Interviewer: The target is a WG repeat-containing protein from Bacteroidales, possibly just one domain of it: MLFAVEKNGLYGYTNIKGDTVIACIYPLVYTDTISQIGFVADNEGKIRCIDHCGKFLFYVYPYDNGPDYPSDGLFRIMDENGLIGYADTLGHVVITPRFKFGFPSKDGVAKVTNEGVLRIDSTSFDPHECWVSERWYTIRTKP

The starting nanobody, numbered sequentially along its chain, is: EVQLVESGGGLVQAGGSLRLSCVASGITLGNSLVAWYRQPPGNERDWVATIIKGETEYADSVKGRFTVSRDNAKNTLYLQMNSLEPEDTATYYCWDFKYDIWGQGTLVTVSS

Here is the predicted structure of the unmutated complex.
């Protein structure tokens, strides 16, 4: 178990004795205690998934001002180009990042697309972004 | 003036109890990682117990006999030491991870 700690305005992780395991280099952390994986913000504001040794695994899709929520035991991940994939809660990549847009997994499938545009719905009280594609399809996220 | 001040040490017979206090000033202990260490005579400083956000952990040699707690309203860390043994004889220090500061220590002597 690693515990989030702060020194000089930056966050890292220690064991219970206070020995630093992951240096205090992150401007923000999302995970209070790491058993297997944790979510941290890098200096560019991207969300990184790191393991219990501090090794970078992949970027995490941002949702609701933080890391994506698990759905079907999977959360959305991204590569450097913003393509979407899926990982399990232990940090295993289940579907490598390859889709332009992708919804959370539900009932063993996910709705995804390789094309489309981001459109702002400004007709509501609270303008929001939505994905628009003419070629949505489903993929299987569980065997 | 940022400091940690330990108190409550003294001479006690084996099987007895002591409660140590660590009062912080100039800093807030809050939810940070704070720990008790001890240095037996002629030996290196050893970890005793930690508290962070209400989680606690103890060295095997003191587990079940010592209890760490924190009173944030008093900005104070406590170590309740029960069933003391001569091997518990040491100078006890509190330590704050965030500011990397130590107290001056309080001596605990357990006689047989």
């Amino acid at each position: 178990m690693l515990f989030a700690v702060e020194k000089n305005g930056l966050y890292g992780y220690t064991n219970i004795k206070g020995d630093t395991v992951i240096a205090c280099i992150y401007p923000l952390v999302y995970t209070d205690t790491i058993s297997q994986i944790g979510f941290v913000a890098d200096n560019e504001g991207k969300i990184r998934c790191i393991d219990h040794c501090g090794k970078f695994l992949f970027y995490v899709y941002p949702y609701d001002n933080g890391p994506d929520y698990p759905s079907d035991g999977l959360f959305r991940i991204m590569d450097e180009n913003g393509l979407i994939g899926y990982a399990d809660t232990l940090g295993h990549v289940v579907i490598t990042p390859r889709f332009k847009f992708g919804f959370p997994s539900k009932d063993g499938v996910a709705k995804v697309t390789n094309e489309g545009v981001l459109r702002i719905d400004s007709t509501s009280f609270d303008p929001h972004e939505c994905w628009v594609s003419e070629r949505w399809y489903t993929i299987r996220t569980k065997p | 003036e940022v400091q940690l001040v330990e108190s409550g040490g003294g001479l006690v017979q084996a099987g007895g109890s002591l409660r140590l206090s660590c009062v912080a000033s100039g800093i807030t202990l809050g939810n940070s990682l704070v720990a008790w260490y001890r240095q037996p005579p002629g030996n290196e400083r050893d970890w005793v117990a930690t508290i962070i956000k209400g989680e606690t952990e103890y060295a095997d040699s003191v587990k079940g006999r010592f209890t760490v707690s924190r009173d944030n309203a008093k900005n104070t860390l406590y170590l309740q030491m029960n069933s003391l043994e001569p091997e518990d004889t040491a100078t006890y220090y509190c330590w704050d991870f965030k500011y990397d500061i130590w107290g001056q220590g309080t001596l605990v002597t357990v006689s047989s």

Designer: Every structure and binding outcome here is a prediction from modeled complexes, not a measurement.

Interviewer: The binder's T50, in CDR2, rests against the target's I16 and hydrogen-bonds to its backbone. So if I introduce T50Q, does binding go down?

Designer: Yes, predicted binding drops sharply, and the model finds no reliable placement for the variant. Glutamine can also hydrogen-bond, but it is probably too long to reproduce threonine's close fit. We keep the starting design.

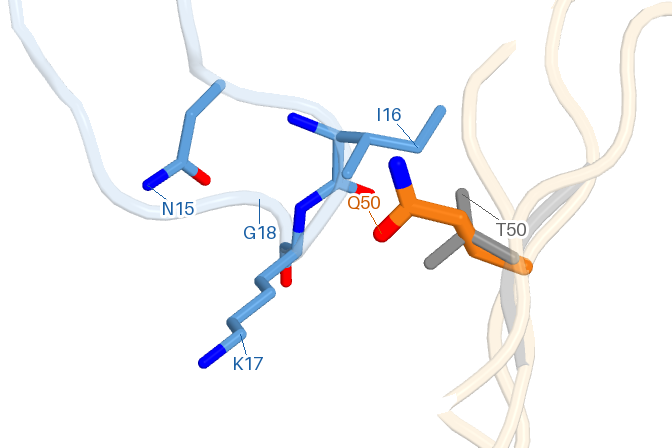
T50Q overlaid on the earlier pose near target I16 and K17, with the old side chain gray, the new one orange and target residues blue. Dashes in these pictures mark polar contacts in a single prediction; only those that persist from model to model count as bonds in the text.

Interviewer: In CDR3, W95 lies against the target's G18, while D100 only grazes its K7. Suppose W95T+D100M were introduced. What would happen to binding?

Designer: It would probably weaken greatly, and the binding position becomes uncertain. Glycine leaves backbone exposed, which a broad ring can cover and threonine hardly can. That makes W95T the likelier cause, though D100M may contribute.

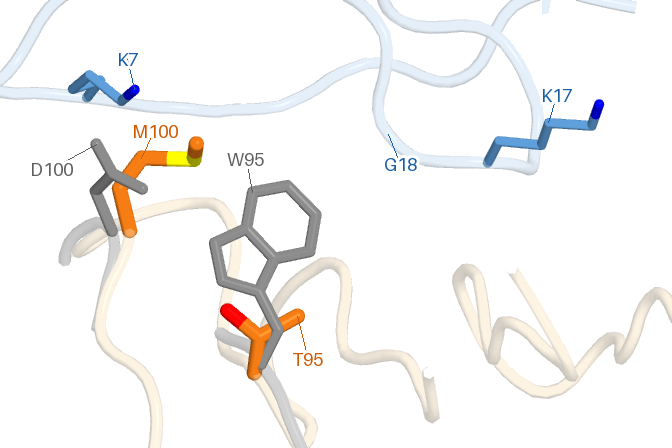
W95T+D100M overlaid on the earlier pose, with target K7, K17 and G18.

Interviewer: L33, in CDR1, touches the target's V5 and G18. K98, in CDR3, leans on its E6 and forms a salt bridge there. Would L33F+K98R hurt how the binder sticks?

Designer: Yes, it's predicted to hurt. F33 keeps leucine's contacts and also reaches target I16 and K17, while R98 retains the salt bridge but loses the packing. Touching more of the target evidently need not mean a better fit, though this pair alone can't show which mutation is responsible.

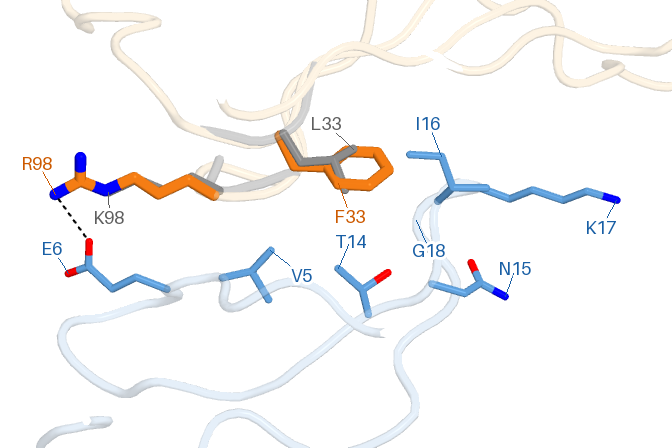
L33F+K98R, with target V5, E6, I16, K17 and G18.

Interviewer: F97, in CDR3, nestles among the target's V5, K7, T14 and C24, and T50 holds its I16. Is binding lost with T50S+F97E?

Designer: Yes, predicted binding declines steeply, with no dependable arrangement of the complex. Glutamate would bring charge to a patch suited to a hydrophobic ring, and serine lacks threonine's methyl group. Either could be costly.

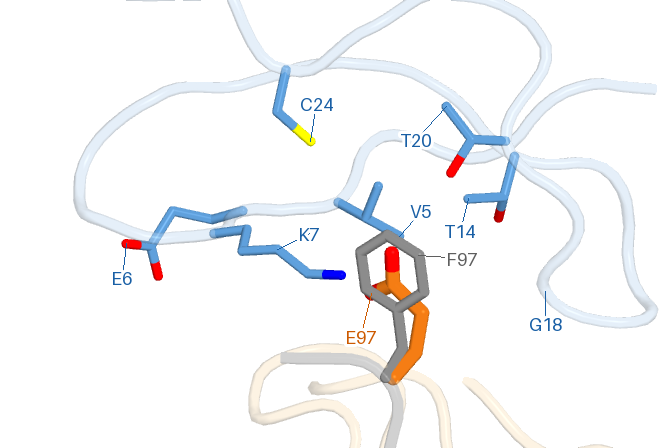
F97E overlaid on the earlier pose, with target V5, K7, T14 and C24.

Interviewer: L33 and F97 both touch the target's V5. Explain whether L33K+F97P gains or loses affinity compared with the best design so far.

Designer: It loses a great deal of predicted affinity, and its placement is unclear. Lysine puts a charge beside V5, while proline removes the ring and constrains the CDR3 backbone. Together they plausibly dismantle the hydrophobic cover over that strand.

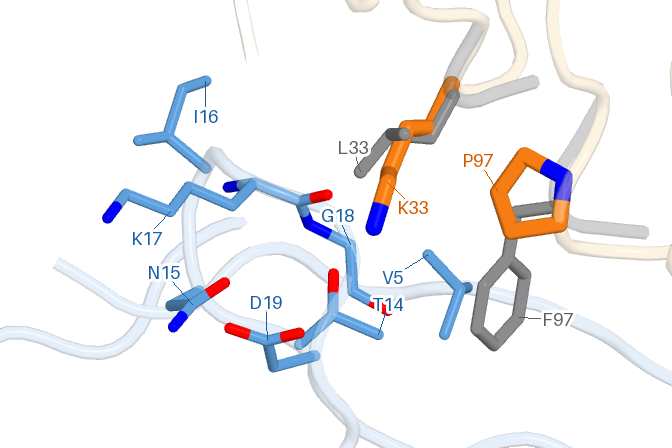
L33K+F97P overlaid on the earlier pose, with target V5, T14 and G18.

Interviewer: Back to K98, which pairs with the target's E6. If I introduce K98D, does binding go down?

Designer: Yes, it falls heavily in the prediction, leaving no trustworthy complex to inspect. Aspartate can't form that salt bridge, and its short side chain offers little packing. One substitution can't tell us whether charge, length or loop shape matters most.

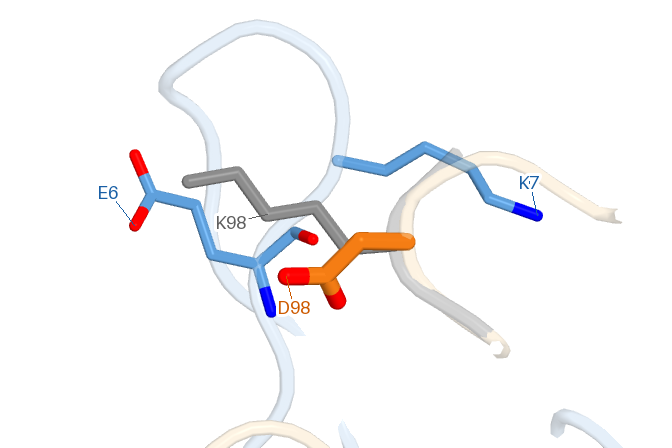
K98D, with target E6 and K7.

Interviewer: K53, in CDR2, forms a salt bridge with the target's D32, and W95 covers its G18. Suppose we made K53N+W95Y. What would happen?

Designer: Binding would probably be much weaker, and the model can't settle on a position. Asparagine gives up the positive charge, and tyrosine, although aromatic, covers less surface than tryptophan. Their effects can't be separated here.

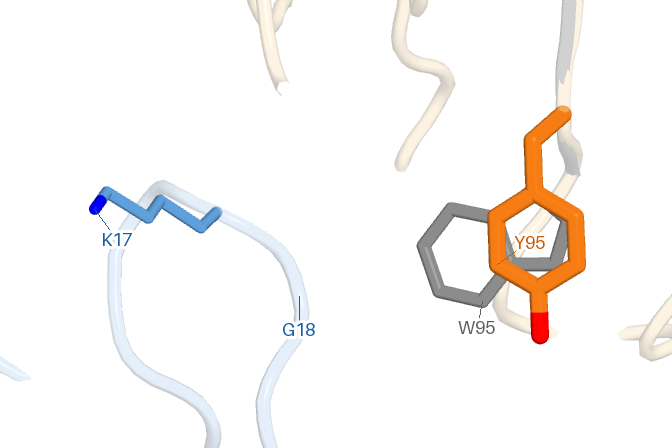
W95Y overlaid on the earlier pose, with target K17 and G18.

Interviewer: Beside K53 and its bridge to target D32 sits G54, which has no lasting contact with the target. Would K53R+G54T hurt binding?

Designer: No, it should help, according to the prediction. In place of the salt bridge, R53 hydrogen-bonds to the backbone of target A4 and D32, perhaps because arginine's broad tip offers more donors. T54 still makes no lasting contact but could influence the loop's shape, so the credit belongs to the pair. This becomes the best design so far, and we build on it.

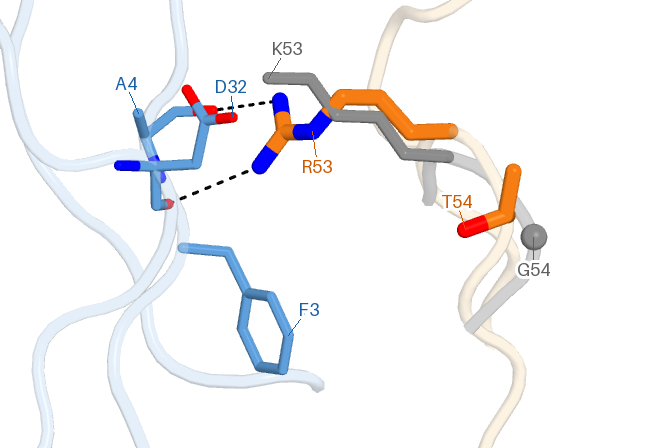
K53R+G54T, with target F3, A4 and D32.

Interviewer: Now R53 holds those backbone groups, and L33 still meets the target's V5 and G18. Is binding lost with L33N+R53Y?

Designer: Yes, the predicted decline is large, and no convincing binding position emerges. Asparagine is a polar partner for valine, and tyrosine can't reproduce arginine's charge or array of donors. Both contact sites may suffer.

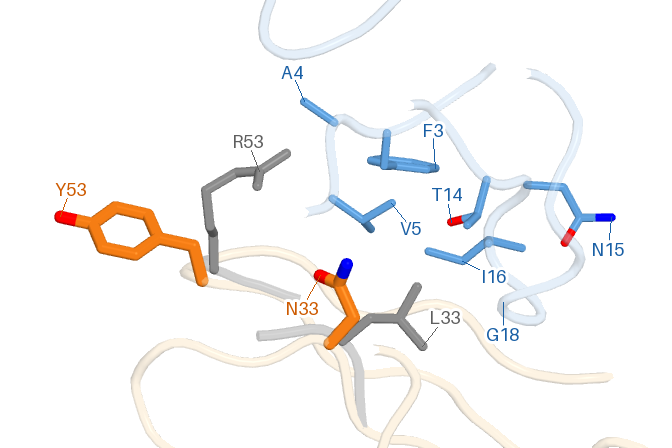
L33N+R53Y overlaid on the earlier pose, with target F3, A4, V5 and G18.

Interviewer: Take F97 alone, among the target's V5, K7, T14 and C24. Does F97H gain or lose affinity against the best design so far?

Designer: It loses predicted affinity. H97 still meets V5, K7 and T14, and picks up G18, but no longer reaches C24. A smaller, more polar ring seems to fill this patch less well, so phenylalanine stays.

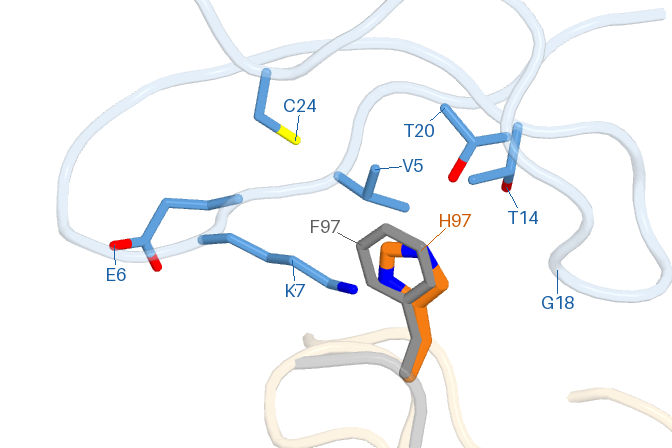
F97H, with target V5, K7, T14, G18 and C24.

Interviewer: K98 still has its packing and salt bridge with target E6. If I introduce K98R by itself, does binding go down?

Designer: No, predicted binding holds steady. Arginine, also long and positive, preserves both interactions. This points to L33F as the likelier problem in L33F+K98R, although CDR2 has changed since then. With nothing gained, we keep K98.

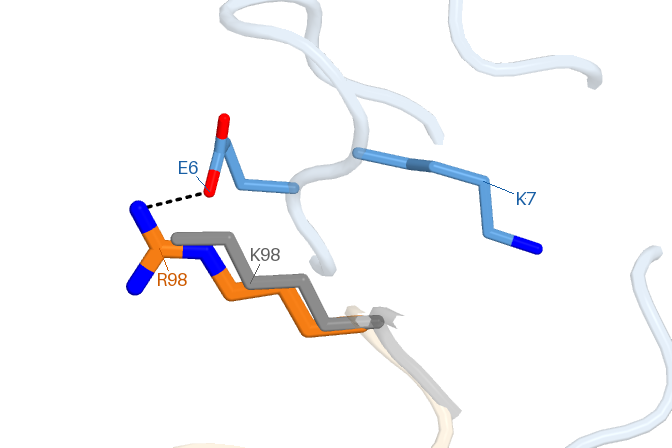
K98R, with target E6 and K7.

Interviewer: Suppose L33F+R53E were introduced, replacing the leucine on target V5 and G18 and the arginine bonded to A4 and D32. What would happen?

Designer: Binding would probably weaken a lot. F33 again extends to target I16 and K17, but E53 makes no stable contact, and the binder's E55 slips away from target F3. Glutamate can't donate arginine's hydrogen bonds and may be repelled by D32, loosening CDR2. L33F may add to the loss.

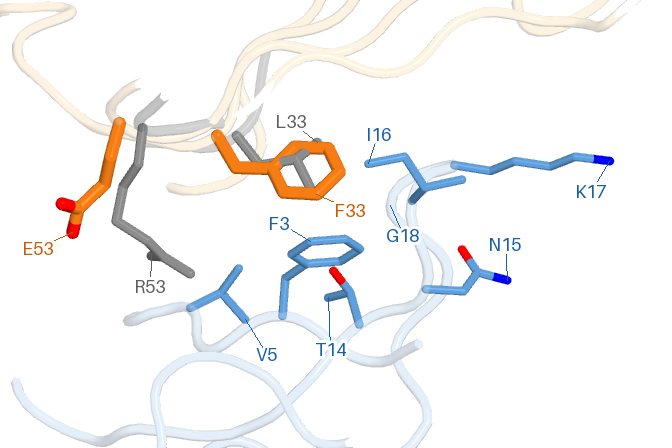
L33F+R53E, with target F3, V5, I16, K17 and G18.

Interviewer: T50 and W95 sit against the same target loop, at I16 and G18 respectively. Would T50E+W95V hurt binding?

Designer: Yes, it's predicted to hurt badly, and the model can't place the binder with any assurance. Glutamate is long and charged where threonine fits snugly, and valine offers little of tryptophan's flat surface. The grip on that loop probably suffers at both points.

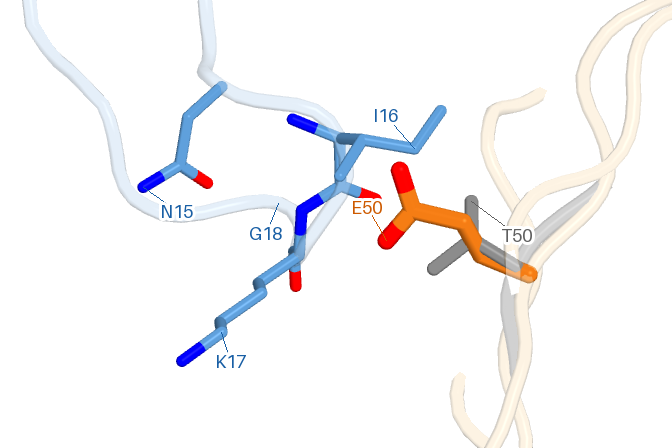
T50E overlaid on the earlier pose, with target N15, I16, K17 and G18.

Interviewer: E55, in CDR2, lies against the target's F3. Is binding lost with E55Y?

Designer: No, predicted binding improves. Y55 also contacts F3, and an aromatic ring is likely a better partner for phenylalanine than a charged glutamate. R53 also gains a salt bridge with target D32, possibly helped by the removal of a nearby negative charge. We carry E55Y forward in the best design so far.

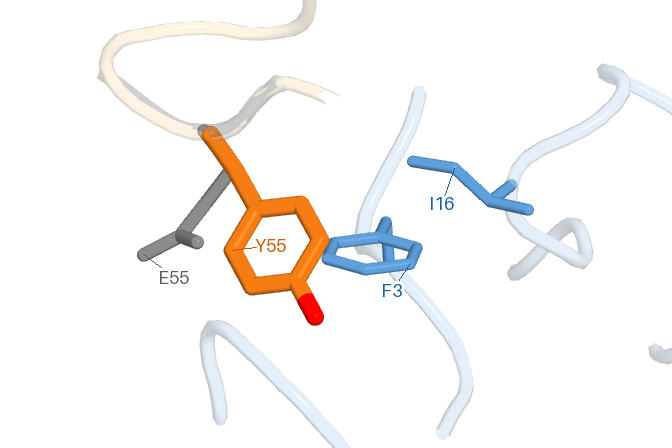
E55Y, with target F3 and I16.

Interviewer: K98 remains salt-bridged to the target's E6. Explain whether K98E gains or loses affinity compared with the best design so far.

Designer: Neither; predicted affinity is about the same, even though E98 puts a negative charge close to E6. The contacts don't explain why this is tolerated when K98D was not. Glutamate's extra length or the changed CDR2 might matter, but the salt bridge doesn't appear essential in this design. We keep K98.

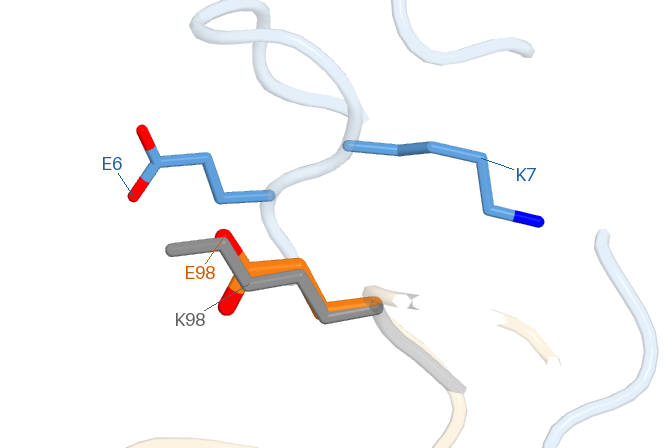
K98E, with target E6 and K7.

Interviewer: Which design comes out best overall?

Designer: The one carrying K53R+G54T+E55Y. It is predicted to bind far better than the start, with moderate confidence in the modeled interface. Its sequence is: EVQLVESGGGLVQAGGSLRLSCVASGITLGNSLVAWYRQPPGNERDWVATIIRTYTEYADSVKGRFTVSRDNAKNTLYLQMNSLEPEDTATYYCWDFKYDIWGQGTLVTVSS

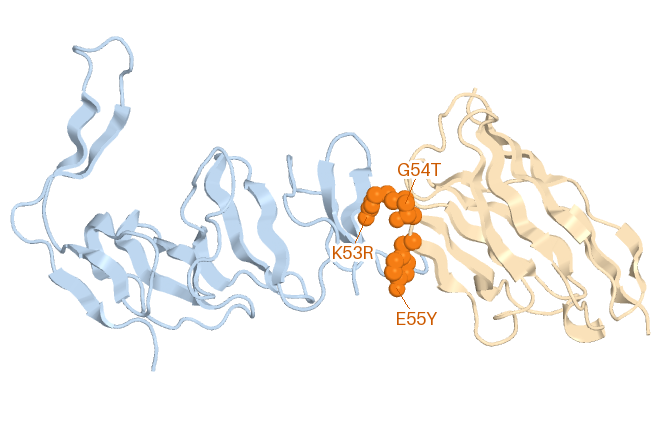
The whole final complex, with the target pale blue, the binder pale orange and the side chains at 53, 54 and 55 as orange spheres.

Interviewer: What does this target want from a binder?

Designer: The predictions favor hydrophobic cover over the target's V5 and its neighbors, supplied by the binder's L33 and F97. Along the target loop from I16 to G18, they favor compact, hydrogen-bonding T50 and broad W95. The binder's Y37 bonds to the K17 backbone, W47 touches I16 and K17, E57 touches I16, and I52 meets F3, but those four positions are untested.

The predicted gains come from CDR2: arginine at 53, introduced together with T54, reaches target A4 and D32, and tyrosine at 55 lies against target F3. At 98, lysine, arginine and glutamate each hold up in the design where they are tried as single changes or retained, so length may matter more than charge.

The predictions argue against glutamine at 50, histidine at 97 and aspartate at 98. They also discourage polar or bulkier residues at 33, smaller ones at 95, and giving up the positive charge at 53, though that evidence comes only from paired mutations.